User: Here is the target, a bacterial DUF1207 domain-containing protein, or possibly one domain of it: MVKHFLLLSLCFFLAGRAFGSNSRLGLELLPKGRPFRLTFTDPREIRMGINFQGNSVINATVGNYFSLLGIEPAESNPEEPKKGFHFGLEGAGYFTMRQAEKRFPLETADGLIGAYFEGAYGDWQAQLRMTHISAHLADGSSATPIAYSREFIALRFGYVPYQELQVFGGIHYLVNSIPQLRPWTFQLGSSYFIPINYSLVPFAGFDLKWRQESPVNPSFQVMLGLALNNPPESYHSFRFYYAYYTGADARGQFYNQVVTTHTVGIDMQI

And here is the starting nanobody: DVQLQESGGGLVQAGGSLRLSCAASGSNVMFKSMGWWRQAPGKEREFVARIYADESTSLADSVKGRFTISIDSAENTLALQMNRLKPEDTAVYYCFAYYRTVYWGQGTQVTVSS

Computed backbone of the complex, before any changes:
Amino acid sequence: MVKHFLLLSLCFFLAGRAFGSNSRLGLELLPKGRPFRLTFTDPREIRMGINFQGNSVINATVGNYFSLLGIEPAESNPEEPKKGFHFGLEGAGYFTMRQAEKRFPLETADGLIGAYFEGAYGDWQAQLRMTHISAHLADGSSATPIAYSREFIALRFGYVPYQELQVFGGIHYLVNSIPQLRPWTFQLGSSYFIPINYSLVPFAGFDLKWRQESPVNPSFQVMLGLALNNPPESYHSFRFYYAYYTGADARGQFYNQVVTTHTVGIDMQI
Amino acid sequence: DVQLQESGGGLVQAGGSLRLSCAASGSNVMFKSMGWWRQAPGKEREFVARIYADESTSLADSVKGRFTISIDSAENTLALQMNRLKPEDTAVYYCFAYYRTVYWGQGTQVTVSS
């Protein structure tokens, strides 16, 4: 499966190179930008970031989306809809470090790897993710470890009528999981940027999930902050934020637990 | 009220380079896209290049590999780097910006001599 996928991707890549210098095909290798706007109010969205839960817990996310192939936006007058389509790979690590005496030993590590297709047409965006997650306890935890893994498909939709506003939703399905979990998750969220200064822009947003697997619903995050460096879509945009989260623990080792957290952090997408 | 001002046009020999700039003023909006169109004498206007807010770009076939569109984040200005210029690139170049409606600049003349 992986070998056939890689071979097909390589064949498509080589065909794109053979015709990629020919603008008539519209194929682009390693395209810049992404058609689907990052849903950064989702606490588990792939990003580069660090946050603090009070003075005793540090969470870090190290990850990105890597578009491999794309179809160029169509040549058009300025009012024609933006069109674009990307295929790529995704990866992330999610780390929690909890204070023990003078140290912050690693408590948990969740790993994510997958592939995605995404596209945009005008104000509308869509994304399909096919993703594997594993979850691990580390030396800083006294909990009893469980075998944990999941494979899921996520179909997400976004609506960006203005650059300041994104509304998004999603339907997620567990294709396989250990332990066996009920498969459906429904997502709704939004973000808004107040356009008072391109250098420093206040924002707010939220993420709601209804998860069959969860002991409590909905899982809910509110995120408030300031964004720098040409938000909301810039690859180099930094966000400084406060987040309130209540719901199921997002870490796989604690999937059946309920948490409420207050975090202050920094994130970006490279 | 959004106003766009082009600069950087002029006369250059074939094979040379020019860099056009476009500055937006008069409103604090987040544009969906910005770009360039051009019109040669006696011809219809044609698309040259566009950059979207996510920094993805689109270029006309006639300029791919020679022109690069970018946003200068330090100056918050749109730029068009034009390399290996040809006489057929001679035109008035117009900046545009899109947010619910399209705003156009006054244009800047680019002339490429043989």

Where does it sit?

Advisor: Mainly on target loops, including the stretch from E75 to K82, rich in glutamate and proline, and the patch from P161 to E164. The binder's CDR2, CDR3 and framework meet the first, while CDR1, CDR2 and CDR3 reach the second. Numbering is sequential along each chain, with no antibody scheme applied. All structures and binding outcomes here are computed predictions, not assay measurements.

User: Consider R50E/Y52H in the binder's CDR2. Does it raise, lower, or preserve binding?

Advisor: It lowers predicted binding. In the parent sequence, meaning the best design so far, R50 hydrogen-bonds to the target's S76 and the backbone of N77 and P78, while Y52 rests against target K82. The new design has no reliable pose. A glutamate may be unwelcome beside this acidic loop, but the changes cannot be judged separately.

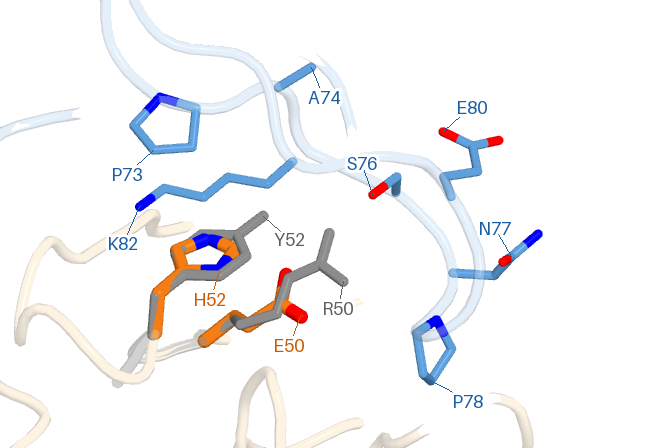
R50E/Y52H laid onto the parent's pose near target S76, N77, P78 and K82, with old side chains gray, new ones orange and target residues blue. Here and below, any dashes link polar atoms that lie close in one sampled model; only those that persist from model to model count as bonds in the text.

User: Is binding worse or better with N28D/Y99I?

Advisor: Neither; it is predicted to be about the same, so the parent sequence stays. N28 in CDR1 gives up hydrogen bonding to the target backbone at P195 and I196, and Y99 in CDR3 gives up packing against target Y162. Neither replacement finds a lasting partner. Binder R50 trades its bond to S76 for a salt bridge with target E75, which may compensate.

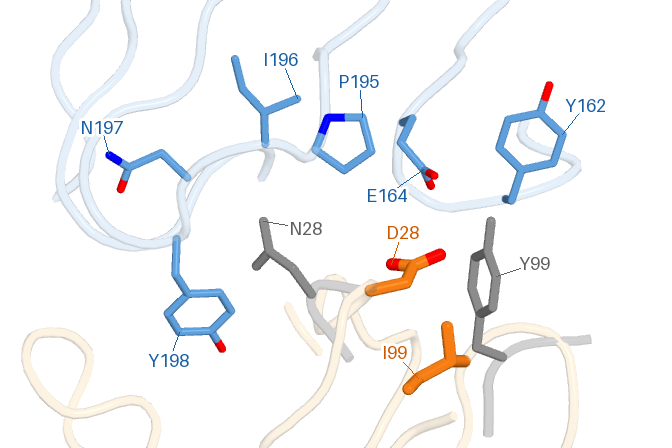
N28D/Y99I with target Y162, E164, P195 and I196.

User: Hypothetically, would F96L in CDR3 make this binder worse or better?

Advisor: Worse, by prediction. F96 lies against the target's P78, and with leucine the binder cannot be placed with confidence. Aromatic rings stack well on proline, so the broad, flat face probably supplies something that leucine's greasiness alone does not.

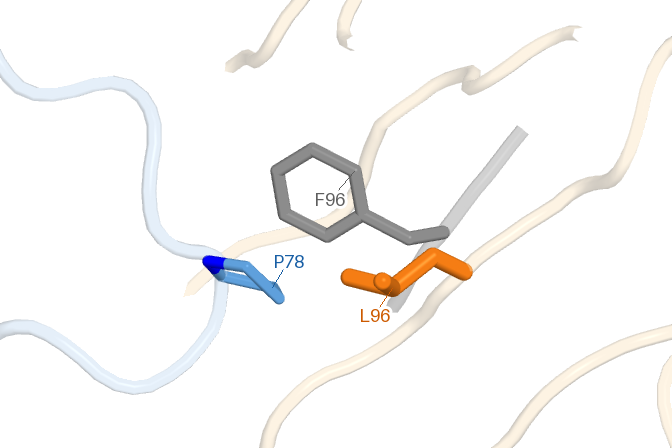
F96L beside target P78.

User: Does S56Y/Y99R push affinity up or down?

Advisor: Up, in the model, and this design becomes the parent sequence. In CDR3, R99 keeps the tyrosine's packing against target Y162 and adds a salt bridge to E164. Arginine can both lie along a ring and pair with an acid. Position 56 in CDR2 only grazes the target before and after. The pose also shifts, bringing binder K32 against Y162 and binder R50 to E75. R99 looks the likelier contributor, though it is not tested alone.

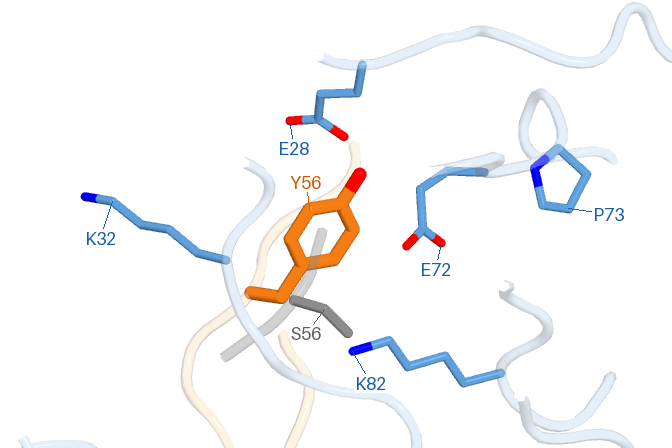
S56Y near target E28, K32, E72 and K82.

User: Consider D54N/S58L, both in CDR2. Is binding raised, lowered, or preserved?

Advisor: Raised, the prediction says, and both changes carry forward. In the parent's shifted pose, D54 sits against the target's E233, acid beside acid. Neutral N54 keeps that packing and hydrogen-bonds to the backbone of target G33. L58 leans on target E75, which serine hardly reaches. Relieved repulsion and added packing could each help.

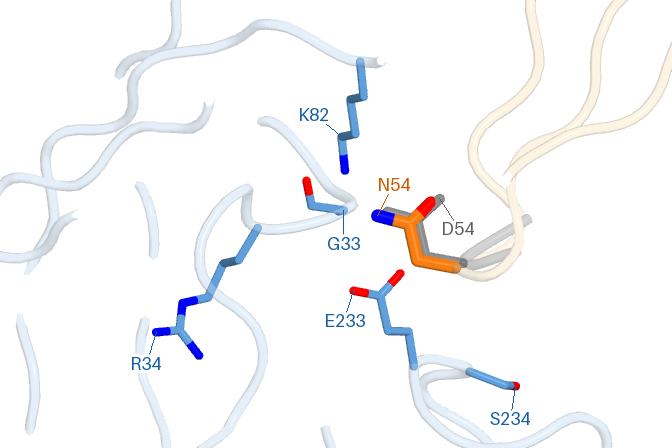
D54N with target G33, R34, K82 and E233.

User: Is binding worse or better with R100K in CDR3?

Advisor: Neither, as modelled, and R100 stays. Lysine reproduces arginine's salt bridge to target D123 and its packing against P161 and Y162. A backbone hydrogen bond from binder A53 to target N230 disappears at no clear cost. Either long, positive side chain seems to serve here.

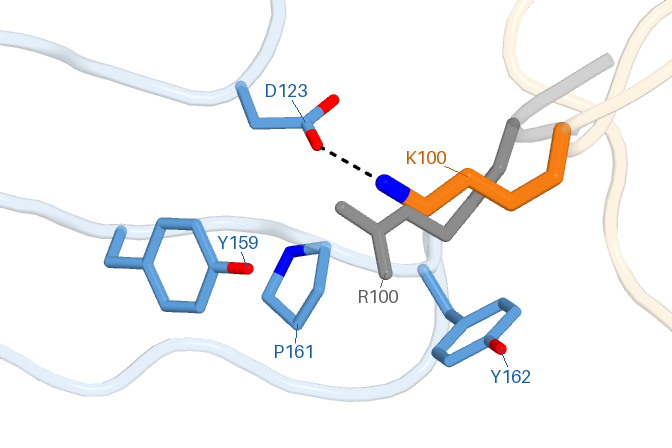
R100K beside target D123, P161 and Y162.

User: Would V29I in CDR1 make the binder worse or better?

Advisor: Worse, according to the prediction. V29 only brushes target E164 and P195, whereas I29 forms a backbone hydrogen bond to Y198. Binder D61 gains a salt bridge with target R24, and binder A53 loses its bond to N230. These contacts do not explain the decline.

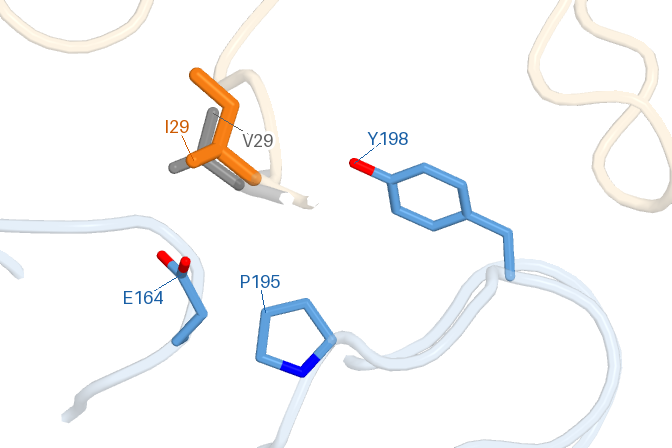
V29I near target E164, P195 and Y198.

User: What is your view of Y52H/F96V: affinity up or down?

Advisor: Predicted affinity goes down. H52 rests against target K82 as the tyrosine does, but V96 loses the phenylalanine's hold on P78. Binder R50 also lets go of P78 and the N77 backbone. Given F96L, the missing ring at 96 is the stronger suspect, although histidine may contribute.

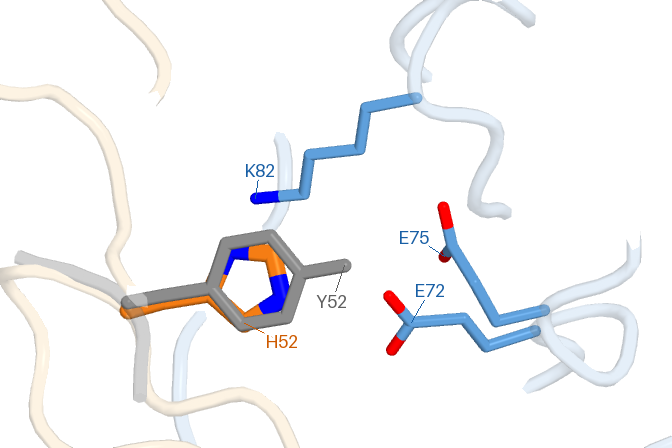
Y52H with target E72, E75 and K82.

User: Consider R50I/R99K. Does it raise, lower, or preserve binding?

Advisor: It lowers predicted binding sharply. R50 pairs with target E75 and hydrogen-bonds to the backbone of N77 and P78. Isoleucine's side chain can do neither and merely touches S76. K99 retains the contacts with target Y162 and E164, but the binder's CDR1 loosens, with M30 losing its backbone bond to E164 and K32 leaving V160. Losing R50 is the obvious chemical cost, yet the lysine may share the blame.

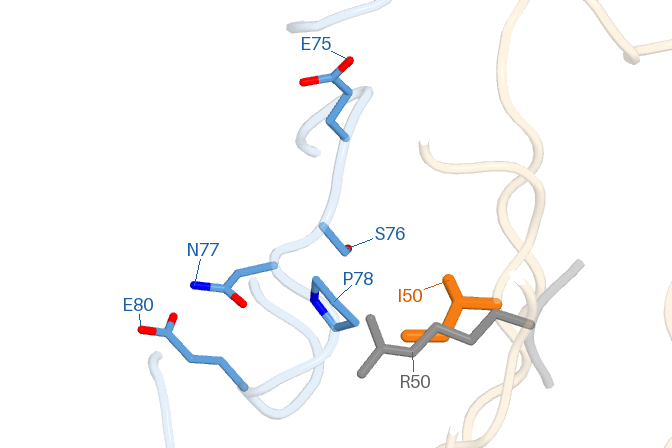
R50I beside target E75, S76, N77 and P78.

User: Is binding worse or better with N54D/R99K?

Advisor: Far worse, in the computed result. D54 exchanges the asparagine's contacts with target G33 and E233 for a salt bridge to K82, and K99 again keeps Y162 and E164. The pose shifts, and binder M30 and K32 lose hydrogen bonds to target E164 and V160. Both R99K designs weaken CDR1's contacts, hinting that lysine is an imperfect substitute here, though neither isolates it.

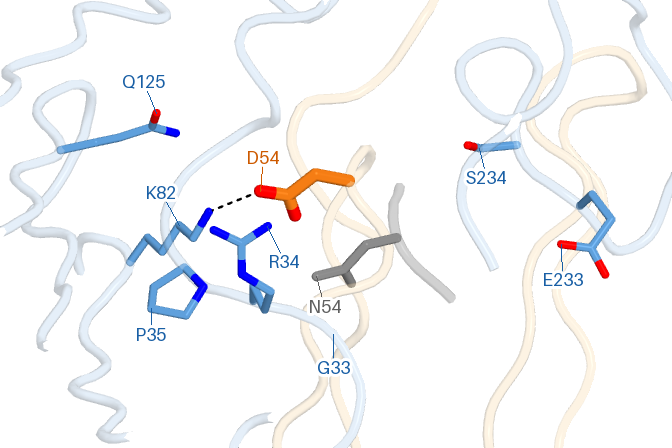
N54D with target G33, R34, K82 and E233.

User: Hypothetically, would Y52D in CDR2 make the binder worse or better?

Advisor: Far better, by prediction, and it joins the parent sequence. Y52 leans on target K82, whereas D52 packs against P81 and hydrogen-bonds to the K82 backbone. Binder K32 and S33 now reach P81 too, and S33 bonds to the backbone of target E79, although R50 gives up some contact with N77 and P78. A short polar side chain plausibly lets the loop settle closer than a ring does.

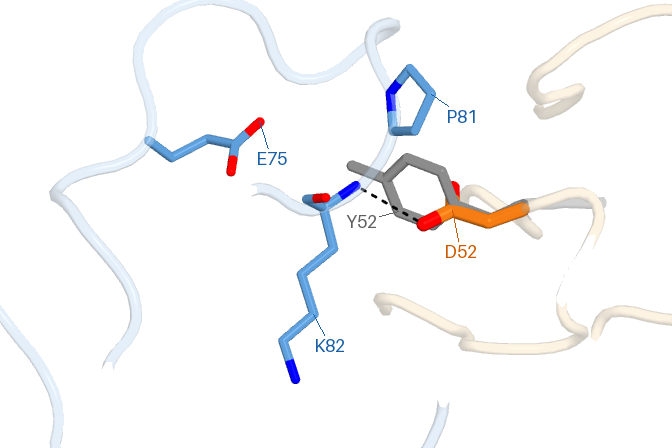
Y52D beside target E75, P81 and K82.

User: Does A53S/F96E push affinity up or down?

Advisor: Down, the model indicates. A53 in CDR2 packs against target Q163, which serine only skims. F96 now rests on target E79, and E96 finds no stable contact, perhaps because it brings negative charge to an acidic loop. The pose moves, and binder K32 and S33 lose their new links to P81 and E79, respectively. Either change could be responsible.

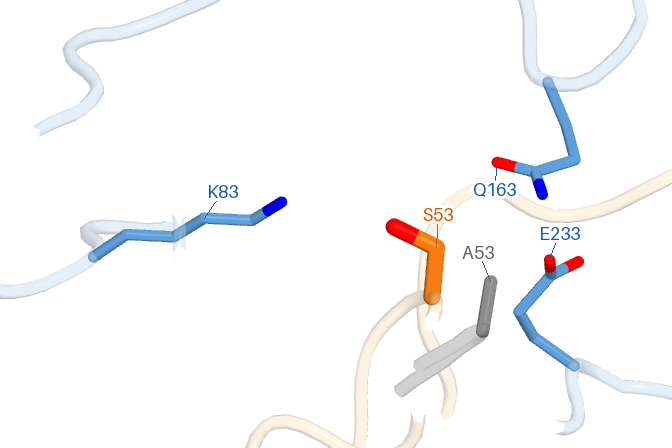
A53S near target K83, Q163 and E233.

User: Consider N28D/V102T. Is binding raised, lowered, or preserved?

Advisor: Roughly preserved in the prediction, and neither change is kept. D28 in CDR1 lies against target P195 as asparagine does, and T102 in CDR3 lies against target E79 as valine does. Each replacement resembles the original in shape, which may matter more than polarity at these spots.

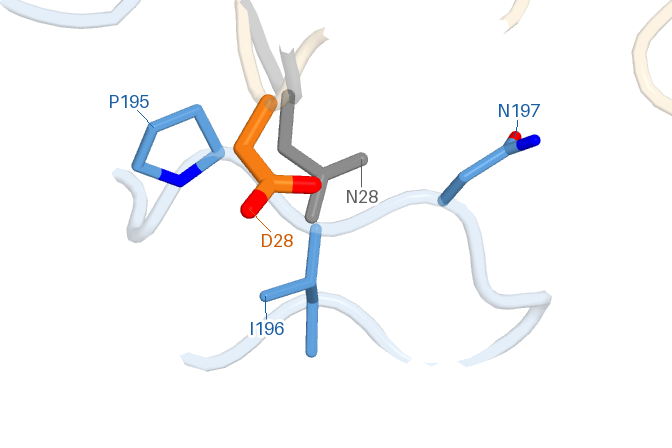
N28D with target P195, I196 and N197.

User: Is binding worse or better with S33Q/F96N?

Advisor: It is predicted to be much worse. S33 in CDR1 packs against target P81 and bonds to the E79 backbone, while the longer glutamine bonds to the P78 backbone instead. N96 loses the ring's packing on E79, and framework W37 loses its hydrogen bond to that same residue. The loop's close fit appears disrupted, though the changes' shares are unknown.

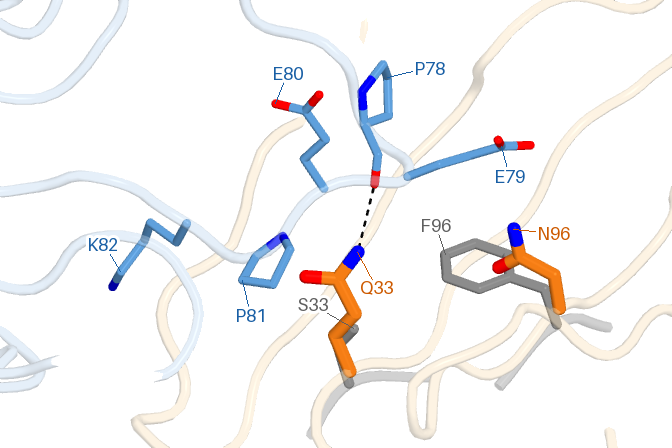
S33Q/F96N with target P78, E79, E80, P81 and K82.

User: Which design comes out best overall?

Advisor: The one carrying Y52D/D54N/S56Y/S58L/Y99R. It has a confidently modelled interface and far better predicted binding than the start.

Its sequence is: DVQLQESGGGLVQAGGSLRLSCAASGSNVMFKSMGWWRQAPGKEREFVARIDANEYTLLADSVKGRFTISIDSAENTLALQMNRLKPEDTAVYYCFAYRRTVYWGQGTQVTVSS

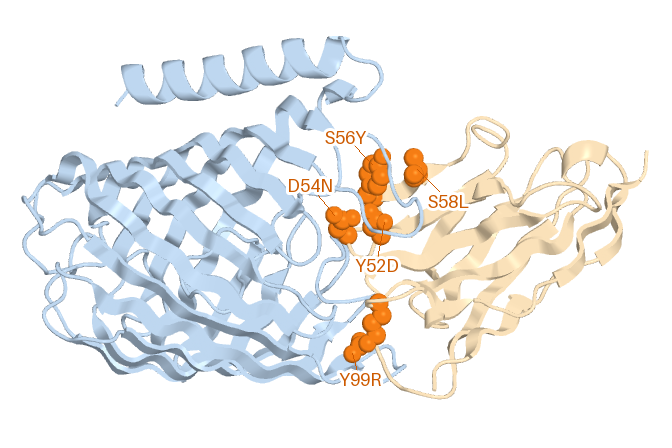
The whole final complex, with the target pale blue, the binder pale orange and side chains that differ from the start as orange spheres.

User: So what does this target want from a binder?

Advisor: The predictions favor a close fit around the target's E75 to K82 loop. On the binder, that means arginine at 50 for E75 and the loop backbone, aspartate at 52 and a small serine at 33 beside P81, and an aromatic ring at 96, with W37 alongside.

Around target D123, Y162 and E164, they favor long, positive side chains: the binder's K32, arginine at 99, and arginine or lysine at 100. Binder M30 supplies packing from Q163 across to P195 and V201. Neutral asparagine appears preferable to an acid at 54, while positions 28 and 102 tolerate the similarly shaped replacements tried.

The predictions argue against losing the ring at 96 or enlarging V29 to isoleucine. Replacing R50, putting lysine at 99, lengthening S33 and swapping A53 for serine also look risky, though that evidence comes only from paired changes.